Q: The target ends in a tyrosine, the only aromatic residue in its closing stretch. What protein is this, and what is meant to bind it?

A: It is large ribosomal subunit protein eL33 from the TACK group of archaea, paired with a 68-residue helical minibinder. All structures and binding effects here come from computer predictions, not laboratory measurements.

Q: Then I will work from these sequences, with all mutations in the binder.

Target: MSITVLKGSTGIIINYRRAKHDQKTNEILIKFPGINSEKTAAKLIGKKIIWESPKGKRIKGKIVATHGKKGTLRARMEKGIPGEAIGGQVILY

Starting binder: SRARRIAEAMSDAELERAMSAALREVAKYGIPVTEDKEEYEAQLARYMSKEMRELILAIFDEEDRRFP

Predicted structure:
Amino acid sequence: MSITVLKGSTGIIINYRRAKHDQKTNEILIKFPGINSEKTAAKLIGKKIIWESPKGKRIKGKIVATHGKKGTLRARMEKGIPGEAIGGQVILY
Amino acid sequence: SRARRIAEAMSDAELERAMSAALREVAKYGIPVTEDKEEYEAQLARYMSKEMRELILAIFDEEDRRFP
């Protein structure tokens, strides 16, 4: 299965996606090492990701769009991501 | 497969623990994304036995099936 081939791959949470008038802590920017173009990044739209805190708290989300031309992605998480997650990992599952 | 049957047989509590263990295992290696299935399998094989890889993927699939 083509979807199964990507599972376990790791990305990095870069920052919150800042909206013009508010910041939604459940919308984040992520970068996967090796994905450096918008075309390649677009192939990950719709895929599920998960973040787990050091204490085992898990927050699931989905990749929803590309962001810019250098492979950054936007994700919408089911819950707000705490500030400690910035710079941490997300995993495709 | 055996890995799929193991994951399907887990209670919710067992799956919760298994999911955390699976996430921690893959996080150790920082597995890169690739479009190439052969490259992806080669990357996973660098770090994991076939049996471990199959179990981890079955755990991910069961988590997604049980808690979409």

What happens with Ile31Tyr and Glu63Arg?

A: Predicted affinity falls sharply. Ile31, in the binder's loop, rests on target Ser9 and forms a backbone-to-backbone hydrogen bond with target Thr10; tyrosine loses that bond. In helix 4, Glu63 pairs with target Lys60, a salt bridge that positively charged arginine cannot make.

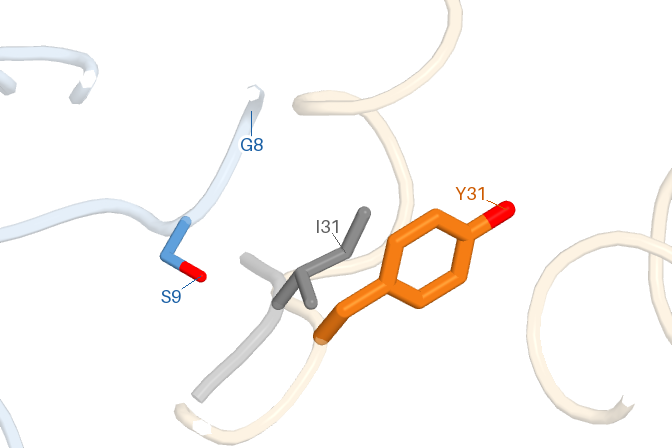
Ile31Tyr beside target Gly8 and Ser9, with the old side chain gray, the new one orange and target residues blue. Only one of the repeated predictions is pictured each time, with dashes for its possible hydrogen bonds; the text goes by what most predictions agree on, which may be fewer bonds.

Q: What about Ala27Val, Glu35Arg and Asp64Arg?

A: The predicted effect is strongly negative. Val27 in helix 2 trades a backbone hydrogen bond to target Gln89 for packing on target Ile91. The charge reversals remove salt bridges to target Lys43 and Lys48, and Arg64 lands near target Lys7, which probably repels it.

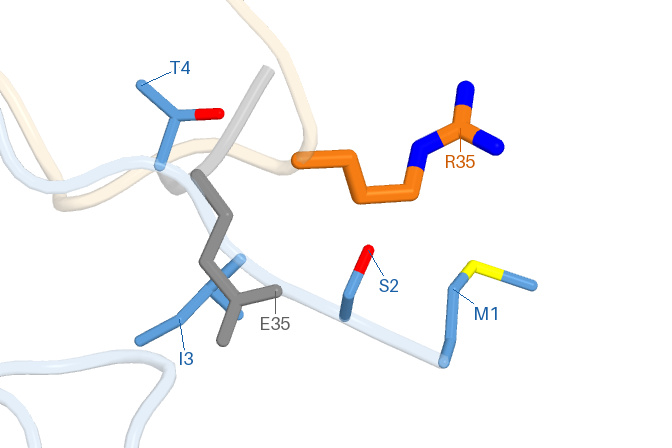
Glu35Arg near target Ser2, Ile3 and Thr4, with the old binder laid onto the new pose.

Q: How do Leu23Ile, Arg24Glu and Val33Ala fare?

A: Together they are predicted to be deleterious. Leu23 in helix 2 covers the target's Ile50, Glu52 and Ile91; isoleucine misses Ile91. In the loop, Ala33 keeps target Ile35 but gives up target Leu6, Ser9 and Leu44, so thinner packing may contribute. Glu24 finds no lasting partner.

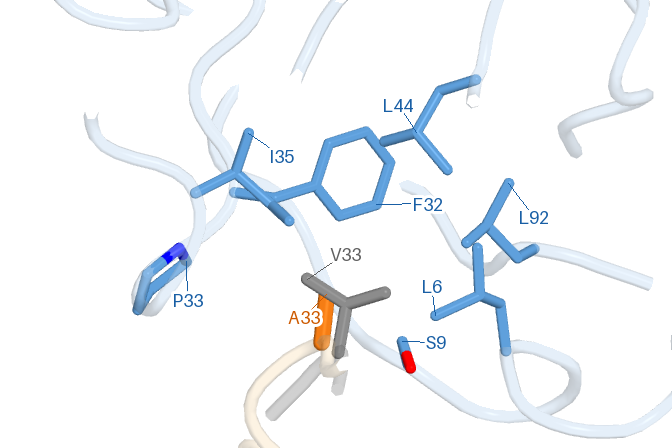
Val33Ala among target Leu6, Ser9, Ile35 and Leu44.

Q: And Leu23Ala with Val33Phe and Asp64Glu?

A: Predicted affinity drops steeply. Ala23 hardly reaches the surface that leucine covers. Phe33 keeps most of valine's partners but loses target Leu6, and the longer Glu64 switches its salt bridge from target Lys48 to Lys7.

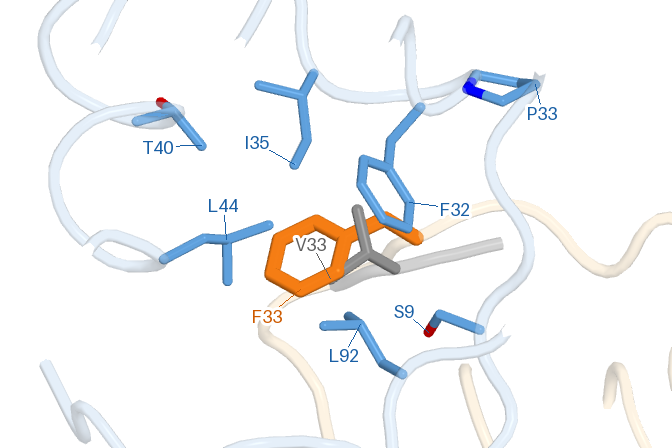
Val33Phe near target Ser9, Pro33, Ile35 and Leu44.

Q: What comes of Ala27Leu, Ile31Tyr and Glu35Ser?

A: The predicted effect is negative. Leu27 lies against target Gln89 and Ile91, and this time Tyr31 keeps the backbone bond to target Thr10. Ser35, however, loses the salt bridge to target Lys43, and the binder's Met19 comes away from target Arg58 and Tyr93.

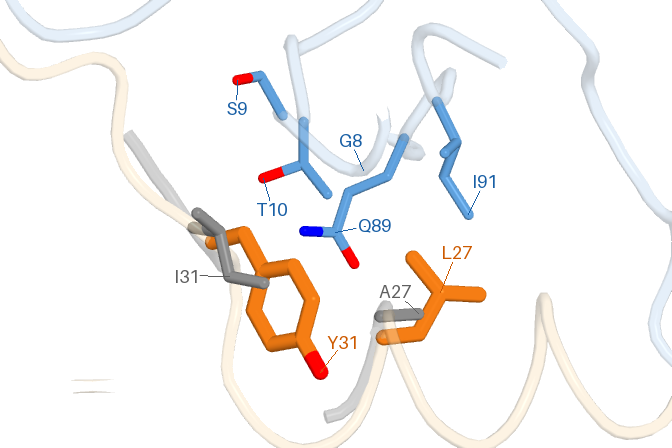
Ile31Tyr and Ala27Leu beside target Gly8, Thr10, Gln89 and Ile91.

Q: How about Glu16Ala, Glu35Lys and Phe67His?

A: This variant is predicted to be deleterious. The binder repositions, and the backbone hydrogen bonds from its Glu16 to target Arg58 and from its Phe67 to target Lys60 disappear. Lys35 cannot pair with target Lys43 and only brushes the start of the target chain.

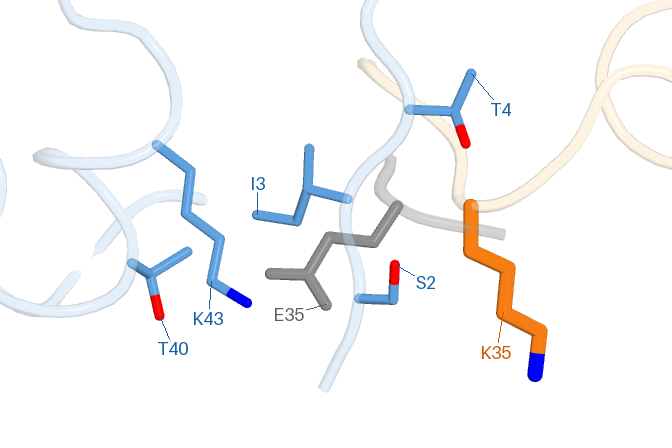
Glu35Lys near target Ile3, Thr4 and Lys43.

Q: What do Glu16Pro, Leu23Lys and Tyr40Met do?

A: Predicted affinity falls a long way, and no reliable placement emerges. In the parent sequence, Tyr40 of helix 3 lies along target Val5, Leu6 and Lys7 and hydrogen-bonds to the target backbone, which methionine's side chain is poorly equipped to do. Proline may also distort helix 2, and Lys23 puts a charge where leucine meets target isoleucines.

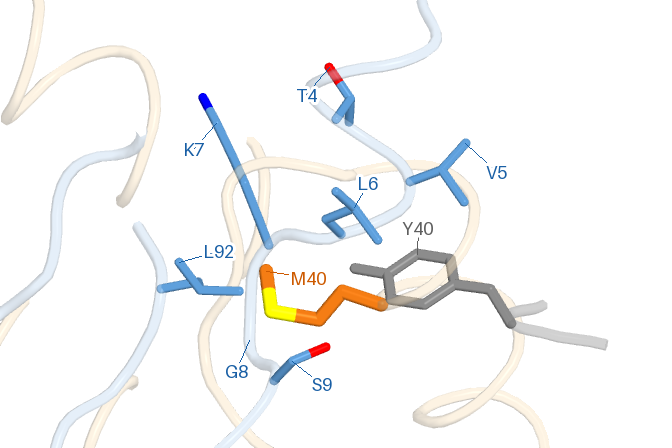
Tyr40Met near target Thr4, Val5, Leu6 and Lys7, with the variant laid onto the earlier pose.

Q: What about Arg24Gln, Asp64Glu and Phe67Met?

A: The predicted effect is negative. Position 24 only grazes target Glu52 either way. Glu64 keeps its charge but loses the salt bridge to target Lys48, while Met67 loses the backbone bond to target Lys60, so the binder's tail seems less well anchored.

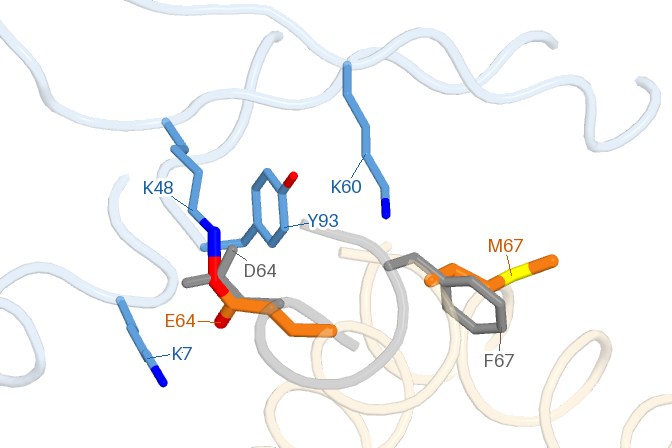
Asp64Glu and Phe67Met near target Lys7, Lys48 and Lys60.

Q: And Met19Val with Asp64Tyr?

A: The pair is predicted to be highly deleterious. From helix 2, the long Met19 reaches target Arg58 and Tyr93, whereas valine only skims the tyrosine. Uncharged Tyr64 leaves target Lys48 for target Ile3, and the binder's Glu35 also loses its salt bridge.

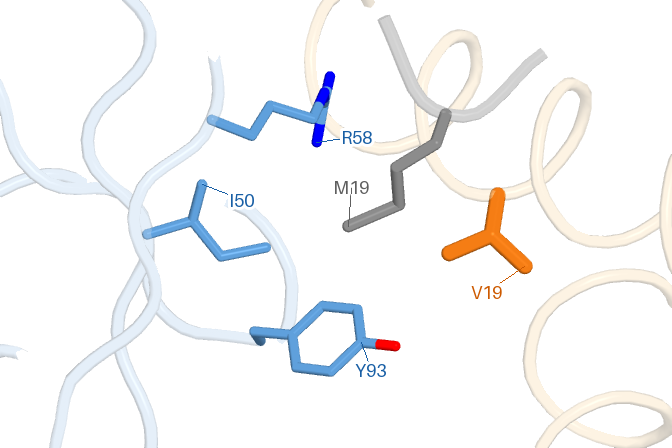
Met19Val near target Ile50, Arg58 and Tyr93.

Q: How does Leu23Phe with Asp64Glu turn out?

A: Predicted affinity falls markedly, and the local contacts do not explain why. Phe23 keeps leucine's partners and adds target Trp51, while Glu64 retains target Lys48. The cost may lie elsewhere, since the binder's Met19 leaves target Tyr93 and its Tyr40 loosens from target Thr4 and Lys7.

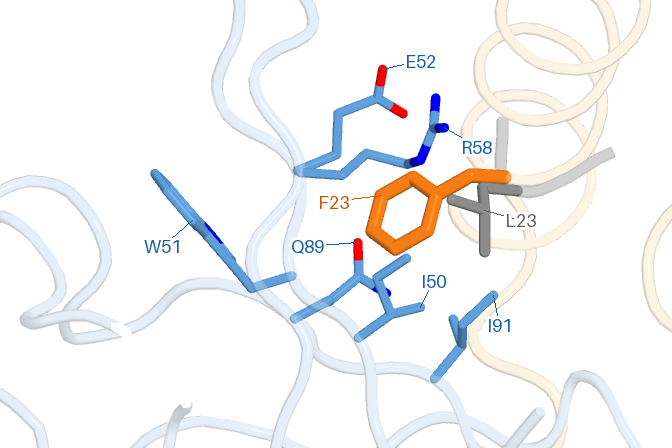
Leu23Phe against target Ile50, Trp51, Glu52 and Ile91.

Q: What of Ser20Glu and Arg24Val, both in helix 2?

A: Their predicted effect is negative. Ser20 hydrogen-bonds to target Glu52 and Arg58; Glu20 instead forms salt bridges with target Arg58 and Lys60, and Val24 meets target Glu52. But the binder moves, taking its Leu23 off target Ile50 and its Met19 off target Arg58. New salt bridges need not improve the whole interface.

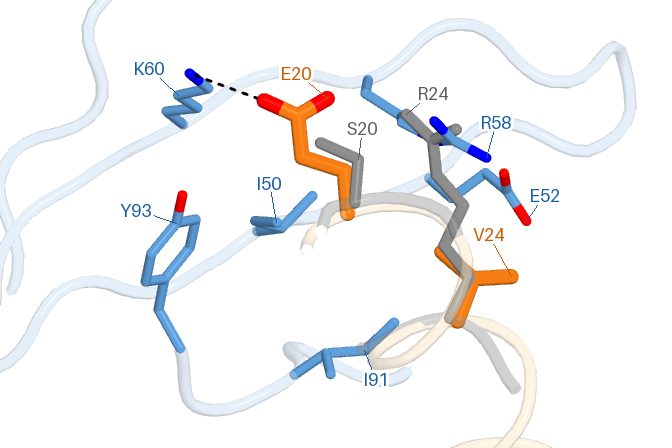
Ser20Glu and Arg24Val near target Glu52, Arg58 and Lys60, with the old binder laid onto the new pose.

Q: What happens with Leu23Lys, Val33Gly and Asp64Trp?

A: Predicted affinity plunges, and the binder has no dependable position. The mutations replace a hydrophobic side chain in helix 2, strip another from the loop and remove the acid facing target Lys48, plausibly weakening three separate anchors at once.

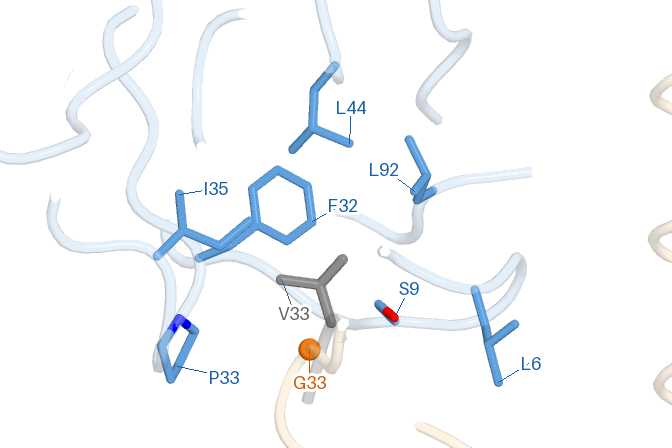
Val33Gly near target Leu6, Ser9, Ile35 and Leu44.

Q: And Glu16Leu with Arg24Ile?

A: The predicted effect is strongly negative. Leu16 has no stable partner, and Ile24 only grazes target Glu52 and Ile91, so the added hydrophobic surface goes largely unused. The binder resettles, with its Leu23 moving from target Ile50 toward target Lys7 and Tyr93.

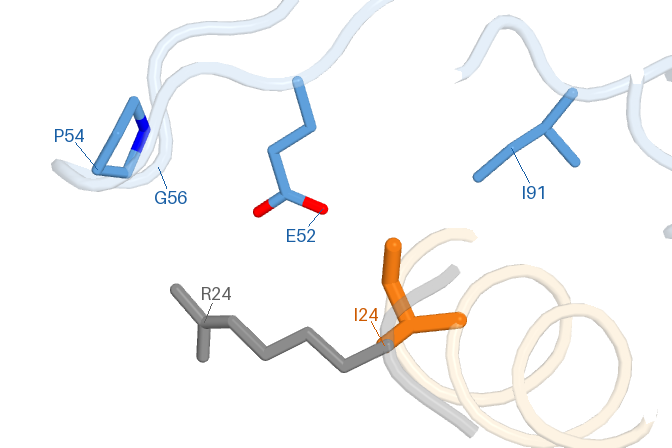
Arg24Ile near target Glu52 and Ile91.

Q: What about Leu23Val with Tyr40Gly?

A: Predicted affinity rises, and this variant becomes the parent sequence. Gly40 gives up the tyrosine's packing and hydrogen bonds along the target's Thr4 to Lys7, and the binder takes a different position. Val23 now rests on target Tyr93, Met19 on target Lys7 and Ala27 on target Ile91. Less bulk may permit a better fit, though neither mutation is tested alone.

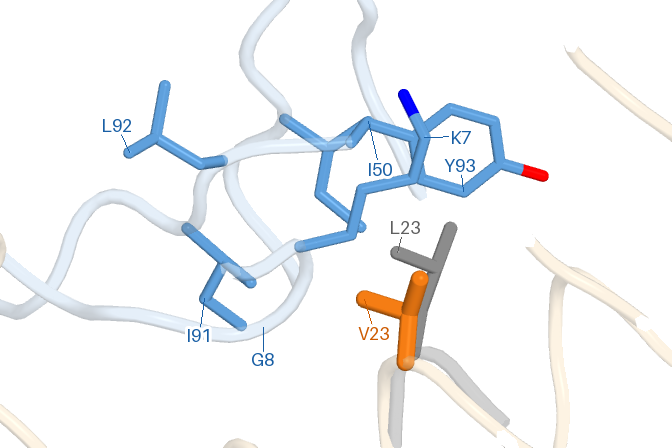
Leu23Val near target Ile50, Ile91 and Tyr93, with the old binder laid onto the new pose.

Q: On that parent, what do Met19Gln, Arg24Lys and Glu35Pro do?

A: They are predicted to be neutral, so none is kept. Gln19 preserves packing on target Lys7 and Tyr93 and adds a hydrogen bond to the lysine. Lys24, like arginine, pairs with target Glu52. Pro35 loses a hydrogen bond to target Thr40, so gains and losses may cancel.

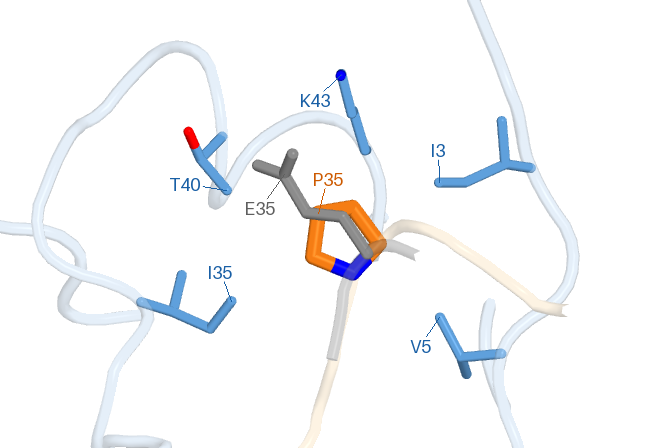
Glu35Pro near target Ile3, Ile35 and Thr40.

Q: How about Leu44His, Leu57Phe and Phe60Tyr?

A: The predicted effect is severely negative, with no trustworthy arrangement of the complex. In the parent, the binder's Leu44 packs against target Leu6, its Leu57 just reaches that residue, and its Phe60 lies on target Lys7. Extra polarity or bulk may disturb this patch or the binder's own core.

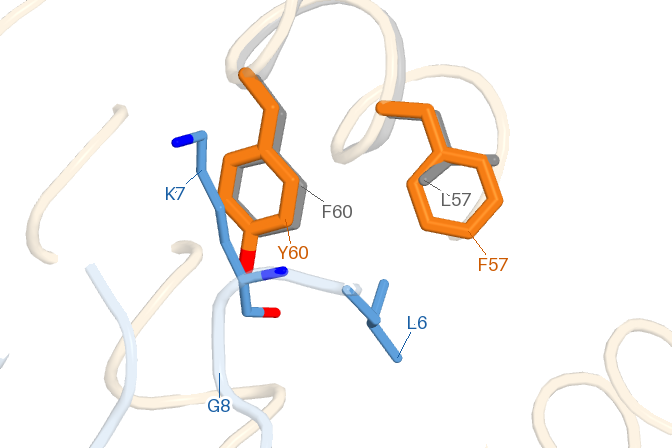
Phe60Tyr and Leu57Phe near target Leu6, Lys7 and Gly8, with the variant laid onto the earlier pose.

Q: And Ser20Val, Val26Leu and Phe60Met?

A: Predicted affinity falls sharply. Val20 touches target Arg58 but loses serine's hydrogen bond to it. Leu26 exchanges target Leu6 for Ile91, and Met60 exchanges target Lys7 for Tyr93. The binder slides, with Val23 moving onto target Ile50, partly undoing the parent's arrangement.

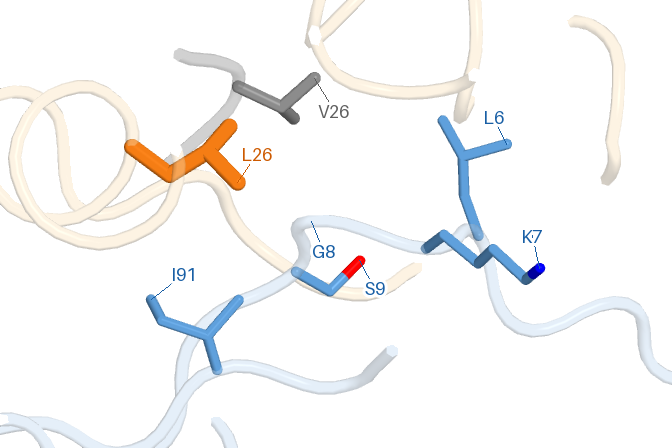
Val26Leu near target Leu6, Gly8 and Ile91.

Q: What comes of Met19Gln, Ser20Trp and Lys37Arg?

A: The combination is predicted to be beneficial and becomes the parent sequence. Where serine hydrogen-bonds to target Arg58, Trp20 spreads across the target's Ile50, Glu52, Arg58 and Tyr93. Gln19 again hydrogen-bonds to target Lys7, while Arg37 in helix 3 eases off target Thr4. The broad ring covering an exposed strand surface is a plausible source of the gain, but no variant isolates it.

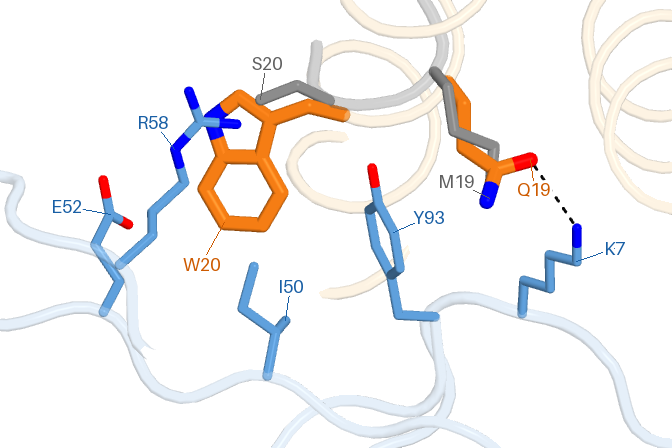
Ser20Trp and Met19Gln against target Lys7, Ile50, Glu52, Arg58 and Tyr93.

Q: What about Val33Ala with Glu63Phe?

A: The predicted effect is negative. Ala33 still touches target Phe32 and Ile35, as valine does. Phe63 gains packing on target Tyr93 but forfeits salt bridges to target Lys7 and Lys48, probably a poor trade beside two positive charges.

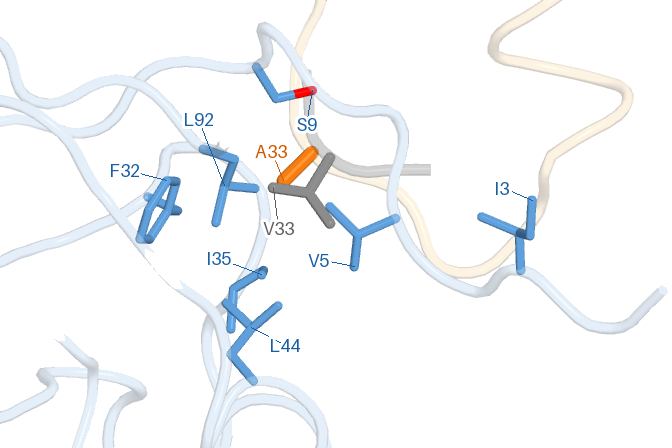
Val33Ala near target Phe32, Ile35 and Leu44.

Q: Which design is best overall?

A: The one carrying Leu23Val and Tyr40Gly together with Met19Gln, Ser20Trp and Lys37Arg. Its predicted affinity is far above that of the starting binder, and its interface is modelled with confidence.

Final binder: SRARRIAEAMSDAELERAQWAAVREVAKYGIPVTEDREEGEAQLARYMSKEMRELILAIFDEEDRRFP

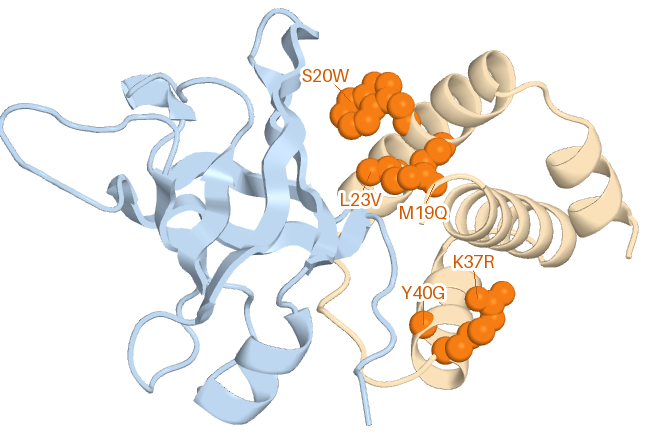
The whole final complex, with the target pale blue, the binder pale orange and side chains that differ from the start as orange spheres.

Q: So what does this target want from a binder?

A: The predictions favor a helix 2 that covers the target's Ile50, Ile91 and Tyr93, with a broad aromatic at binder position 20 and compact hydrophobic residues at 23, 26 and 27. Glutamine at 19 can hydrogen-bond to target Lys7, and glycine at 40 accompanies valine at 23. The binder's Ile31 and Leu44 pack on target Leu6, its Val33 on target Phe32 and Ile35, and its Phe60 on target Lys7. Charges complement the surface: binder Glu16 faces target Lys60, Arg24 faces target Glu52, and Glu63 and Asp64 face target Lys7, with Glu63 also reaching target Lys48.

The predictions disfavor variants that remove those acids, lengthen Asp64, put lysine at 23, resize Val33 or alter the hydrophobic trio at binder positions 44, 57 and 60. Since mutations always come in groups, these preferences are firmer for the combinations than for any single residue.